# A minibinder against a secretion sorting domain

The target is a secretion system C-terminal sorting domain-containing protein from Candidatus Desantisbacteria, possibly just one domain of it. Its site combines several strands with their adjoining loops, and the 67-residue starting binder met it with a helix, strands and loops of its own.

Target sequence: MAIPYSDIGNINENTLMLYTFNETTGNWEEVPNCWVDTTHNIIYGTLTLTHFTLIAPLVSITFAPTNNDAYCYPNPWEKNDPKQGGSYIYFANVSQGSTIKIYNIAGEEIDKINVTECPQKWDISNKNIASGIYIYLITNDQNQKATGKIGIIK

Starting binder: SEAERRAEAERLIALGAEAIALQLGVPVRDLTITVERRRDGDRNYYEAIIKHRPNAPRGFYLYMYDN

The two are predicted to dock like this:
Amino acid sequence: MAIPYSDIGNINENTLMLYTFNETTGNWEEVPNCWVDTTHNIIYGTLTLTHFTLIAPLVSITFAPTNNDAYCYPNPWEKNDPKQGGSYIYFANVSQGSTIKIYNIAGEEIDKINVTECPQKWDISNKNIASGIYIYLITNDQNQKATGKIGIIK
Amino acid sequence: SEAERRAEAERLIALGAEAIALQLGVPVRDLTITVERRRDGDRNYYEAIIKHRPNAPRGFYLYMYDN
Repeated sequence: MAIPYSDIGNINENTLMLYTFNETTGNWEEVPNCWVDTTHNIIYGTLTLTHFTLIAPLVSITFAPTNNDAYCYPNPWEKNDPKQGGSYIYFANVSQGSTIKIYNIAGEEIDKINVTECPQKWDISNKNIASGIYIYLITNDQNQKATGKIGIIK
Repeated sequence: SEAERRAEAERLIALGAEAIALQLGVPVRDLTITVERRRDGDRNYYEAIIKHRPNAPRGFYLYMYDN
């Protein structure tokens, strides 16, 4: 099955998966053998359709095996974008049981998030966080580490 | 009936739109949704195009097929 996509915003298209919605469980289920053709903007997957089925491309909602492909969105986060709903930054492709630490450019830890969901949300609206560049460090129980940068514009 | 199938497709499209809104970090009410019934050979399906802004050049595509 081949599904086109085009309006992905700040989402890394290589992290898209194809999902079907299971109405009985109320859960999204990952389509097997997903891969993304970034040249033609198409997601492939193996589907056997037995009933009327909603099929959607989503950022992976299952924990990743490692944090190697972890990233955050929106990046930059912009307070005054009227189409940016809410005060959350999301960490995609995070591994289960990881800890995310946020540092300012001076190297001070300003926040810590325990990963309990994927994508893991981070609420910045109720925090005294100034506009600027921040660094995240994700560490799991096996001392595997990943880092990246966050732009915040308040 | 065709009306019943379209109503079901629109219900499922609403669920997909909420998932897309969450992925984009925007309210679902800010999404523009266009739904068309299409045929590919002997197979009927619904295609929904979901855009974050009404005039955006880009959109997410959702499909609903049956056997």

In the starting model, the binder's helix lay across target F21, W28, F52, L54 and L58, while its third strand paired with the backbone of target I55. All structures and outcomes here were computed, and none was measured in an experiment. Every change was made in the binder, on the best design so far, and compared with that design.

## The helix, loops and third strand

The first mutant combined L15N, at a helix leucine that rested on target F21, with R53P, at a loop arginine against target K83. Predicted affinity was about the same, and the starting design stayed. The asparagine still met F21, while the proline only grazed target Q84 and G85. The pose shifted, trading contacts elsewhere, which made either change hard to judge.

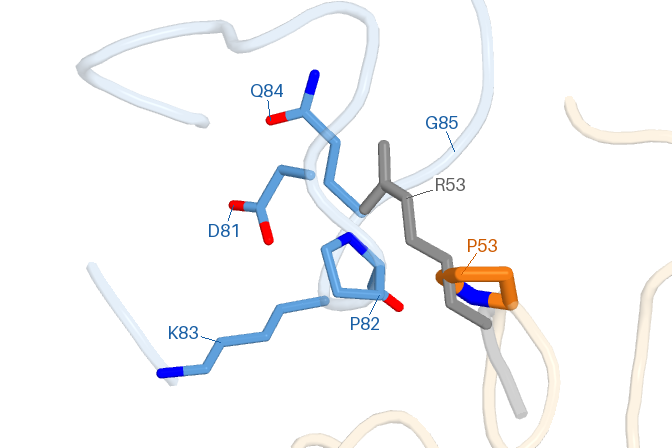
R53P near target K83, Q84 and G85, with the old binder laid onto the new pose; the old side chain is gray, the new one orange and the target's residues blue. Throughout, dashed lines are the polar contacts of just the one model drawn; the text follows the consensus of the predictions, so the two can differ.

L62V changed a third-strand leucine lying on target L54 and A56, and D66E a loop aspartate that brushed target F52. Predicted binding hardly moved, so neither was kept. Valine held L54 but lost A56, and glutamate reached F52. A smaller hydrophobic side chain seemed tolerable at 62, at least in this pairing.

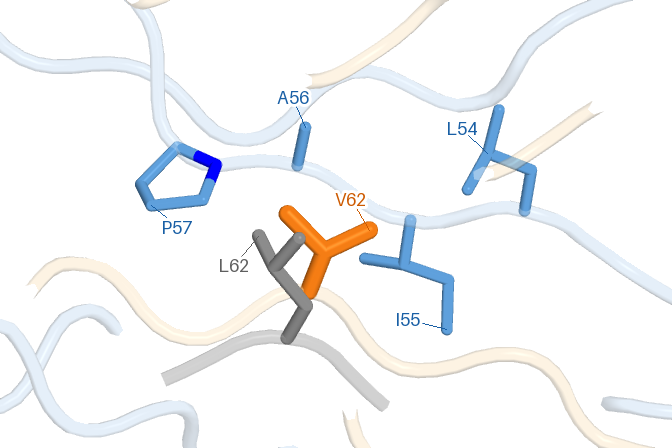
L62V beside target L54 and A56.

A19F replaced a helix alanine facing target W28 and L58, while R58D replaced a loop arginine that touched target S6 and formed a salt bridge with D7. Predicted affinity was lower, and no reliable pose emerged. The rigid ring may have crowded its site, or the aspartate may have repelled D7.

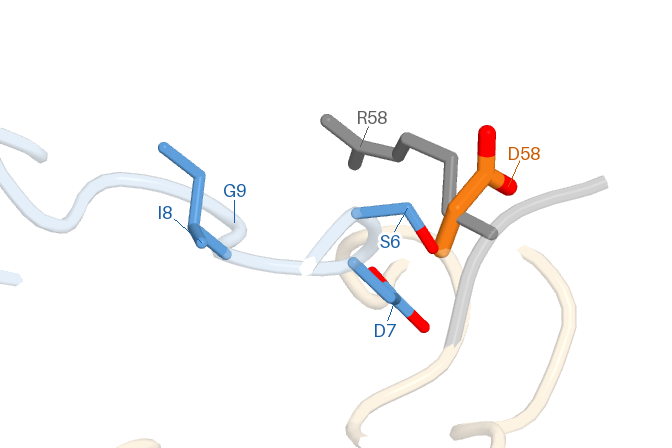
R58D near target S6 and D7, laid onto the earlier design's pose.

A19M changed the same alanine over target W28 and L58, together with L22W at a helix leucine against target Y90. The pair was predicted to improve binding and became the best design so far. Methionine kept both of alanine's partners. Tryptophan spread across target Y90, E117, P119 and K121, and its backbone hydrogen-bonded to Y90. The larger side chains probably buried more surface, though their shares could not be separated.

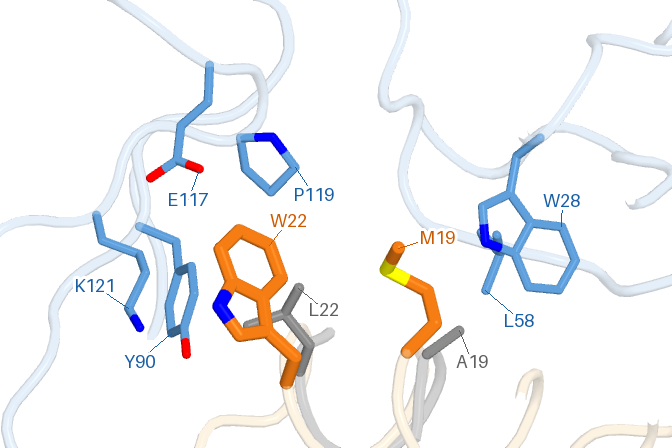
L22W and A19M among target W28, L58, Y90, E117, P119 and K121.

L62D put an acid in place of the strand leucine on target L54 and A56. Predicted affinity was far lower, with no dependable pose. Valine had been tolerated here, so the likely cost was burying a charge against nonpolar side chains.

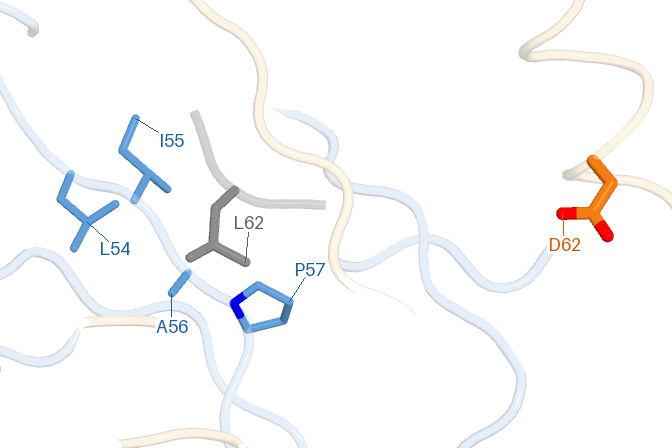
L62D by target L54 and A56, laid onto the earlier design's pose.

H52R changed a loop histidine that skimmed target P82, K83 and Q84, and F60I a strand phenylalanine on target I8 and P57. Predicted binding was essentially unchanged, and the pair was set aside. Arginine formed a salt bridge with target D7 and a hydrogen bond to the K83 backbone, while isoleucine kept both of the ring's partners. Losses elsewhere may have offset the new bonds.

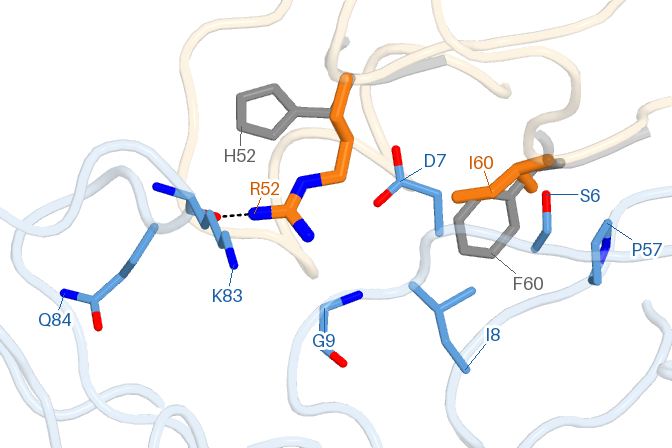
H52R and F60I near target D7, I8, P57 and K83.

M19A undid the methionine over target W28 and L58, alongside R58V at the loop arginine, which now rested on target S6. This mutant was predicted to impair binding. Alanine no longer reached L58, and valine made only glancing contact with S6 and D7. Either shortening could have been responsible.

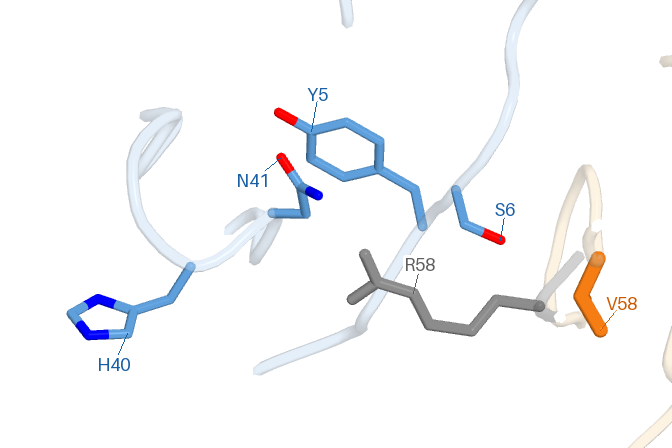
R58V near target Y5 and S6.

## The helix face

L12Q altered a helix leucine set among target E23, F52 and L54, and L62N the strand leucine on target L54 and A56. Predicted affinity fell steeply, and the binder could not be placed with confidence. Both changes brought polar amides to the same hydrophobic patch, where they would probably shed water without finding replacement partners.

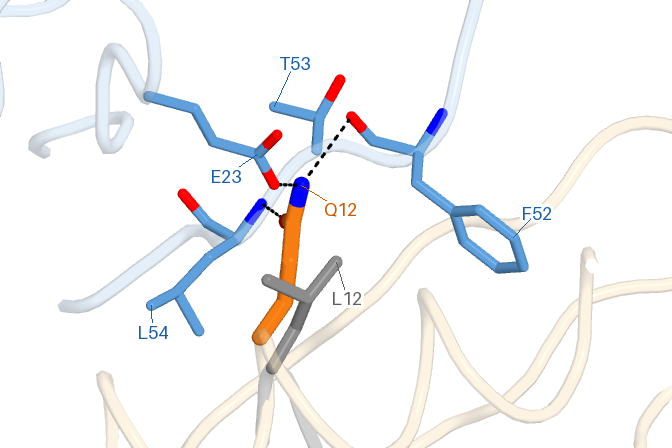
L12Q beside target E23, F52 and L54.

R11G removed a helix arginine that formed a salt bridge with target E23. The change was predicted to impair binding severely and left the pose uncertain. Glycine cannot make that bridge and also tends to destabilize helices, so both effects may have contributed.

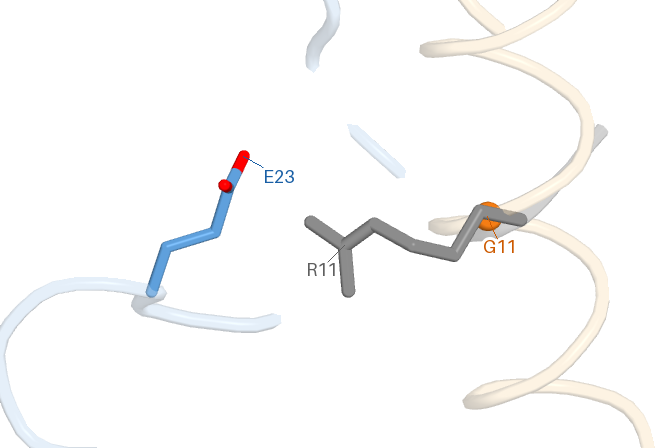
R11G opposite target E23.

L12V shortened the leucine against target E23, F52 and L54. Predicted affinity was much lower, again without a trustworthy pose. Being hydrophobic was apparently not enough here: valine has less reach than leucine and suits a helix less well.

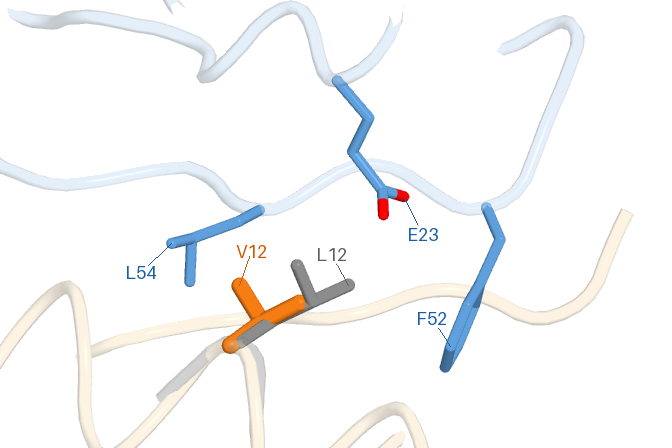
L12V by target E23, F52 and L54, laid onto the earlier design's pose.

I20V trimmed a helix isoleucine that grazed target L58. With it came Q23W, at a helix glutamine that lay on target L58 and V59 and hydrogen-bonded to the V59 backbone. Together they were predicted to impair binding greatly, and no reliable pose was found. The glutamine had more contacts to lose, making its replacement the likelier cause, though this was not isolated.

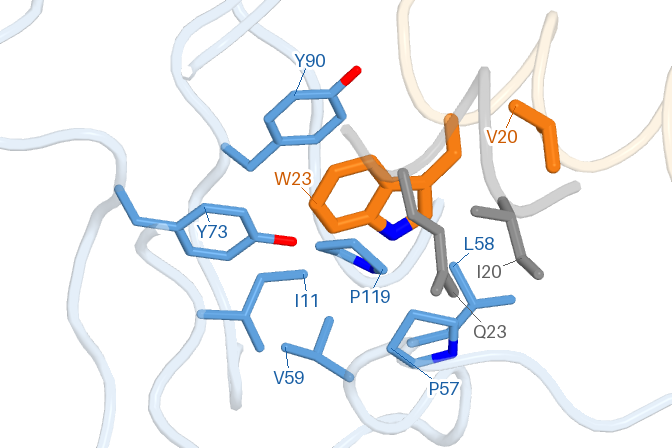
Q23W and I20V near target L58, V59 and Y73.

L15I swapped the helix leucine on target F21 for its isomer. Predicted affinity was higher, and this mutant became the best design so far. Isoleucine kept F21 and added target L54, although a few contacts elsewhere were lost. Since asparagine had been tolerated in a shifted pose, the gain probably reflected a closer fit more than a strict need for hydrophobicity.

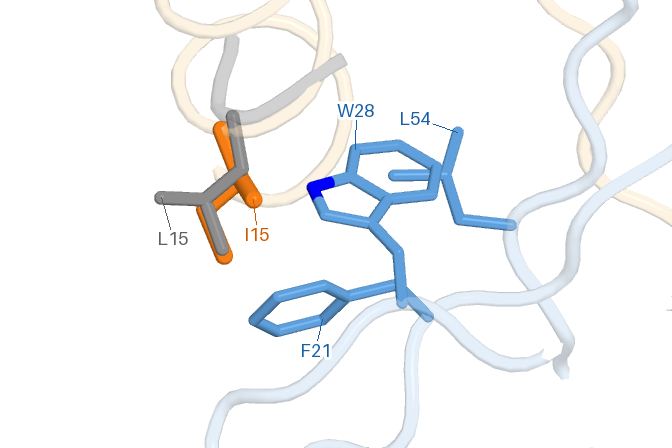
L15I among target F21, W28 and L54.

## Both ends of the helix and the third strand

M64Q changed a strand methionine lying on target F52 and L54, and N67H the terminal asparagine, loosely near target L49, T50 and H51. The mutant had far lower predicted affinity. Glutamine lost L54 and only skimmed F52 and T53, while histidine settled on H51 and F52. Lost nonpolar packing at 64 was a plausible cause, though the histidine could not be excluded.

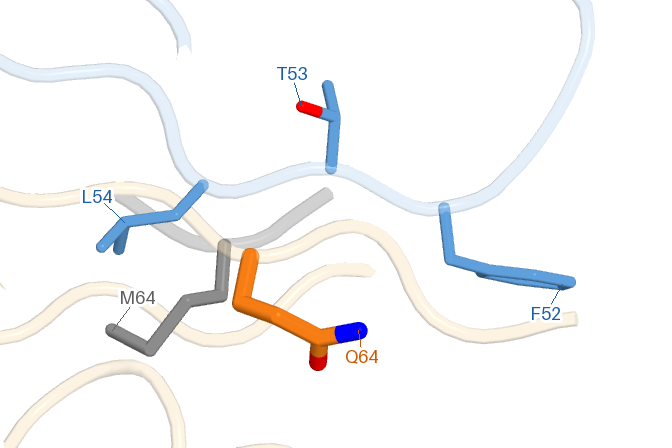
M64Q beside target F52, T53 and L54.

E8L replaced a helix glutamate that touched target F52 and sat close to the like charge of target E23. Predicted affinity stayed level, and the change was not kept. Leucine still met F52 without the charge, suggesting that the repulsion had cost little.

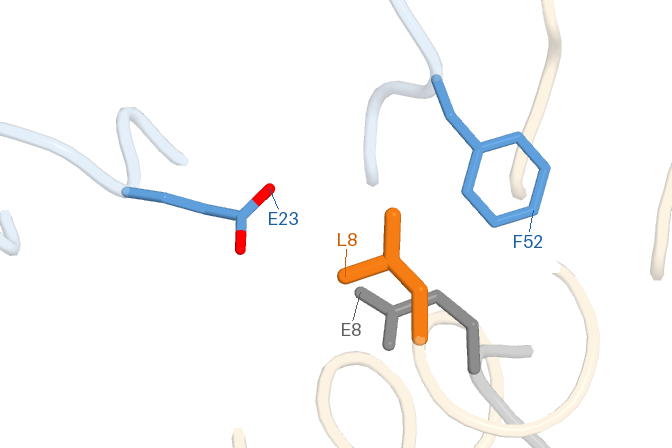
E8L near target E23 and F52.

Q23R lengthened the helix glutamine that rested on target L58 and V59 and bonded to the V59 backbone. It was predicted to impair binding sharply, and the pose became unreliable. Arginine can donate hydrogen bonds, but its length and charge probably suited this spot poorly.

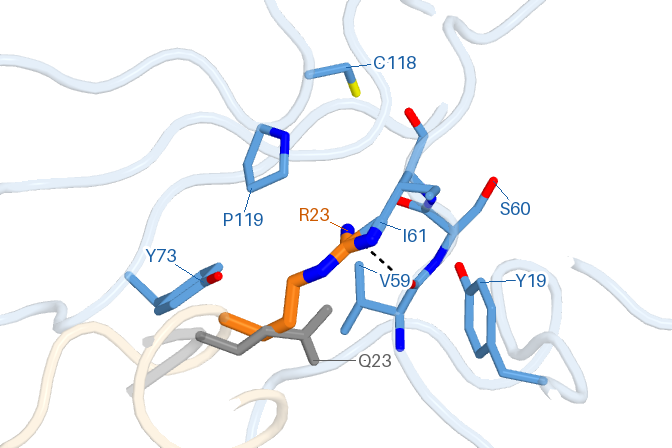
Q23R near target V59, I61 and Y73.

R58M changed the loop arginine, by now only brushing target D7 and I8. Y63H changed a strand tyrosine that lay on target I3 and P4 and hydrogen-bonded to the P4 backbone. Predicted affinity was lower. Methionine packed against target I8 and G9. Histidine kept the tyrosine's packing partners and the backbone pairing with target I55, but lost the bond to P4, which may explain the decline.

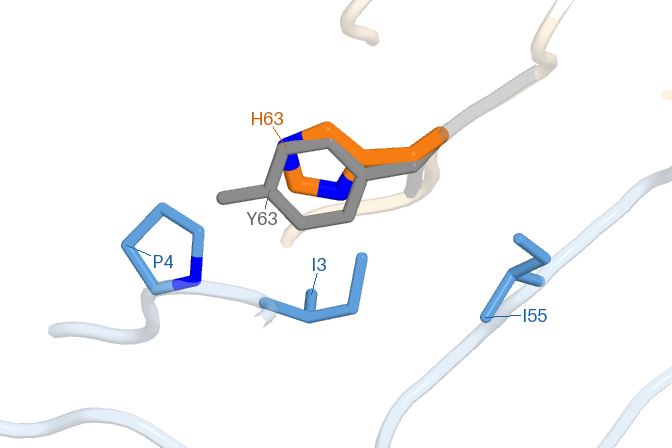
Y63H beside target I3, P4 and I55.

Q23E turned the amide bonded to the target V59 backbone into an acid of similar size. Predicted affinity dropped a long way. The pose shifted, and glutamate left target L58 and V59 for a salt bridge with target K121. Taken with the tryptophan and arginine mutants, this suggested that the site favored a compact, neutral hydrogen-bond donor.

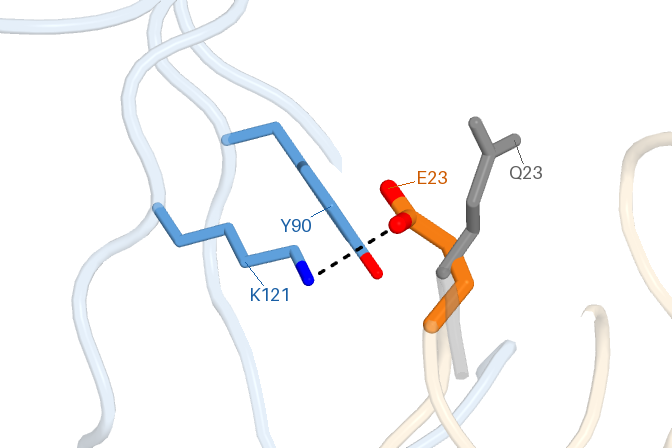
Q23E near target Y90 and K121, with the old binder laid onto the new pose.

I15L reversed the helix isoleucine on target F21 and L54, while H52V replaced a loop histidine bonded to the target P82 backbone. The combination was predicted to impair binding. Leucine lost L54, and valine gave up the hydrogen bond and lay against target D7. This agreed with the earlier gain from isoleucine, although valine may have shared the blame.

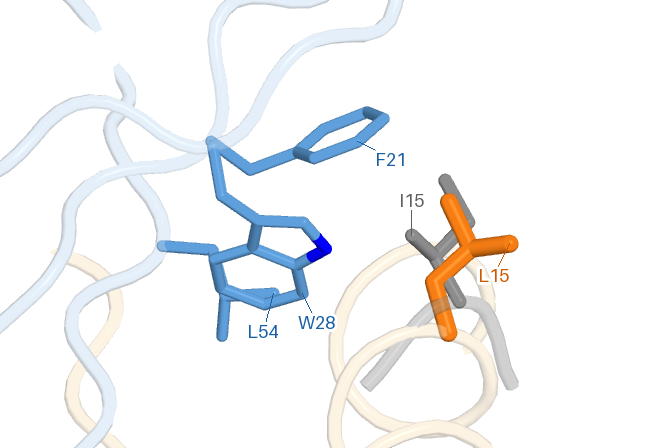
I15L among target F21, W28 and L54.

L24F enlarged a leucine at the helix end that scarcely reached target Y90, and Y61L changed a strand tyrosine on target Y5 and S6. Predicted affinity was higher, and both changes were kept. Phenylalanine packed against target I8, I11 and Y73, while leucine retained the tyrosine's partners. The new aromatic packing was the likelier source of the gain, though neither change was tested alone.

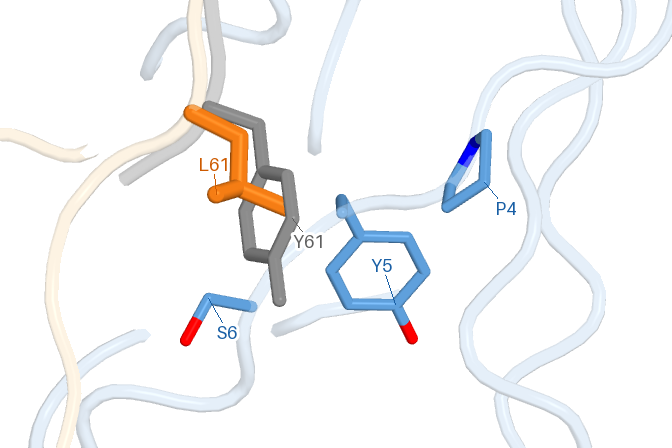
Y61L beside target P4, Y5 and S6.

## The whole interface

The best design overall carried L15I, A19M, L22W, L24F and Y61L. Its modelled interface was confident, and its predicted affinity was far higher than the starting binder's.

Final binder: SEAERRAEAERLIAIGAEMIAWQFGVPVRDLTITVERRRDGDRNYYEAIIKHRPNAPRGFLLYMYDN

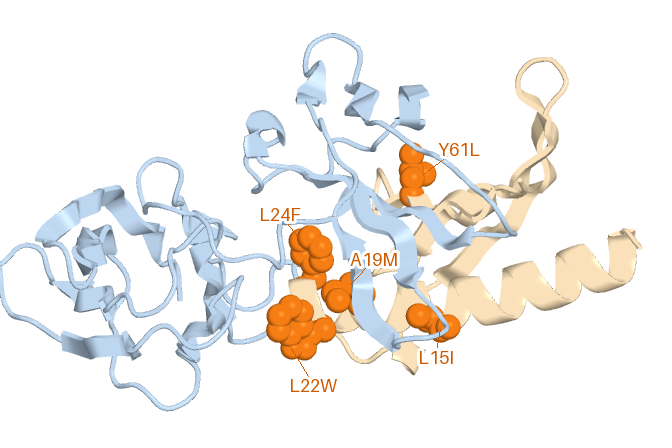
The final complex, with the target pale blue, the binder pale orange and side chains that differ from the start as orange spheres.

The predictions favor a hydrophobic center over target F21, F52, L54 and A56, supplied by binder L12, I15, a nonpolar residue at 62 and probably M64. Two polar anchors accompany it: binder R11 facing target E23, and binder Q23 bonded to the target V59 backbone. The third strand pairs with target T53 and I55, with binder Y63 bonding to the P4 backbone.

Larger hydrophobic residues late in the helix also look favorable, though each arrived with a second change: binder M19 over target W28 and L58, W22 by target E117 and P119, and F24 against target I8, I11 and Y73. Binder positions 8, 53, 60 and 66 appeared more forgiving. The predictions argue against an acid at binder position 62, a shorter side chain at 12, glycine at 11, and charge or probably bulk at 23.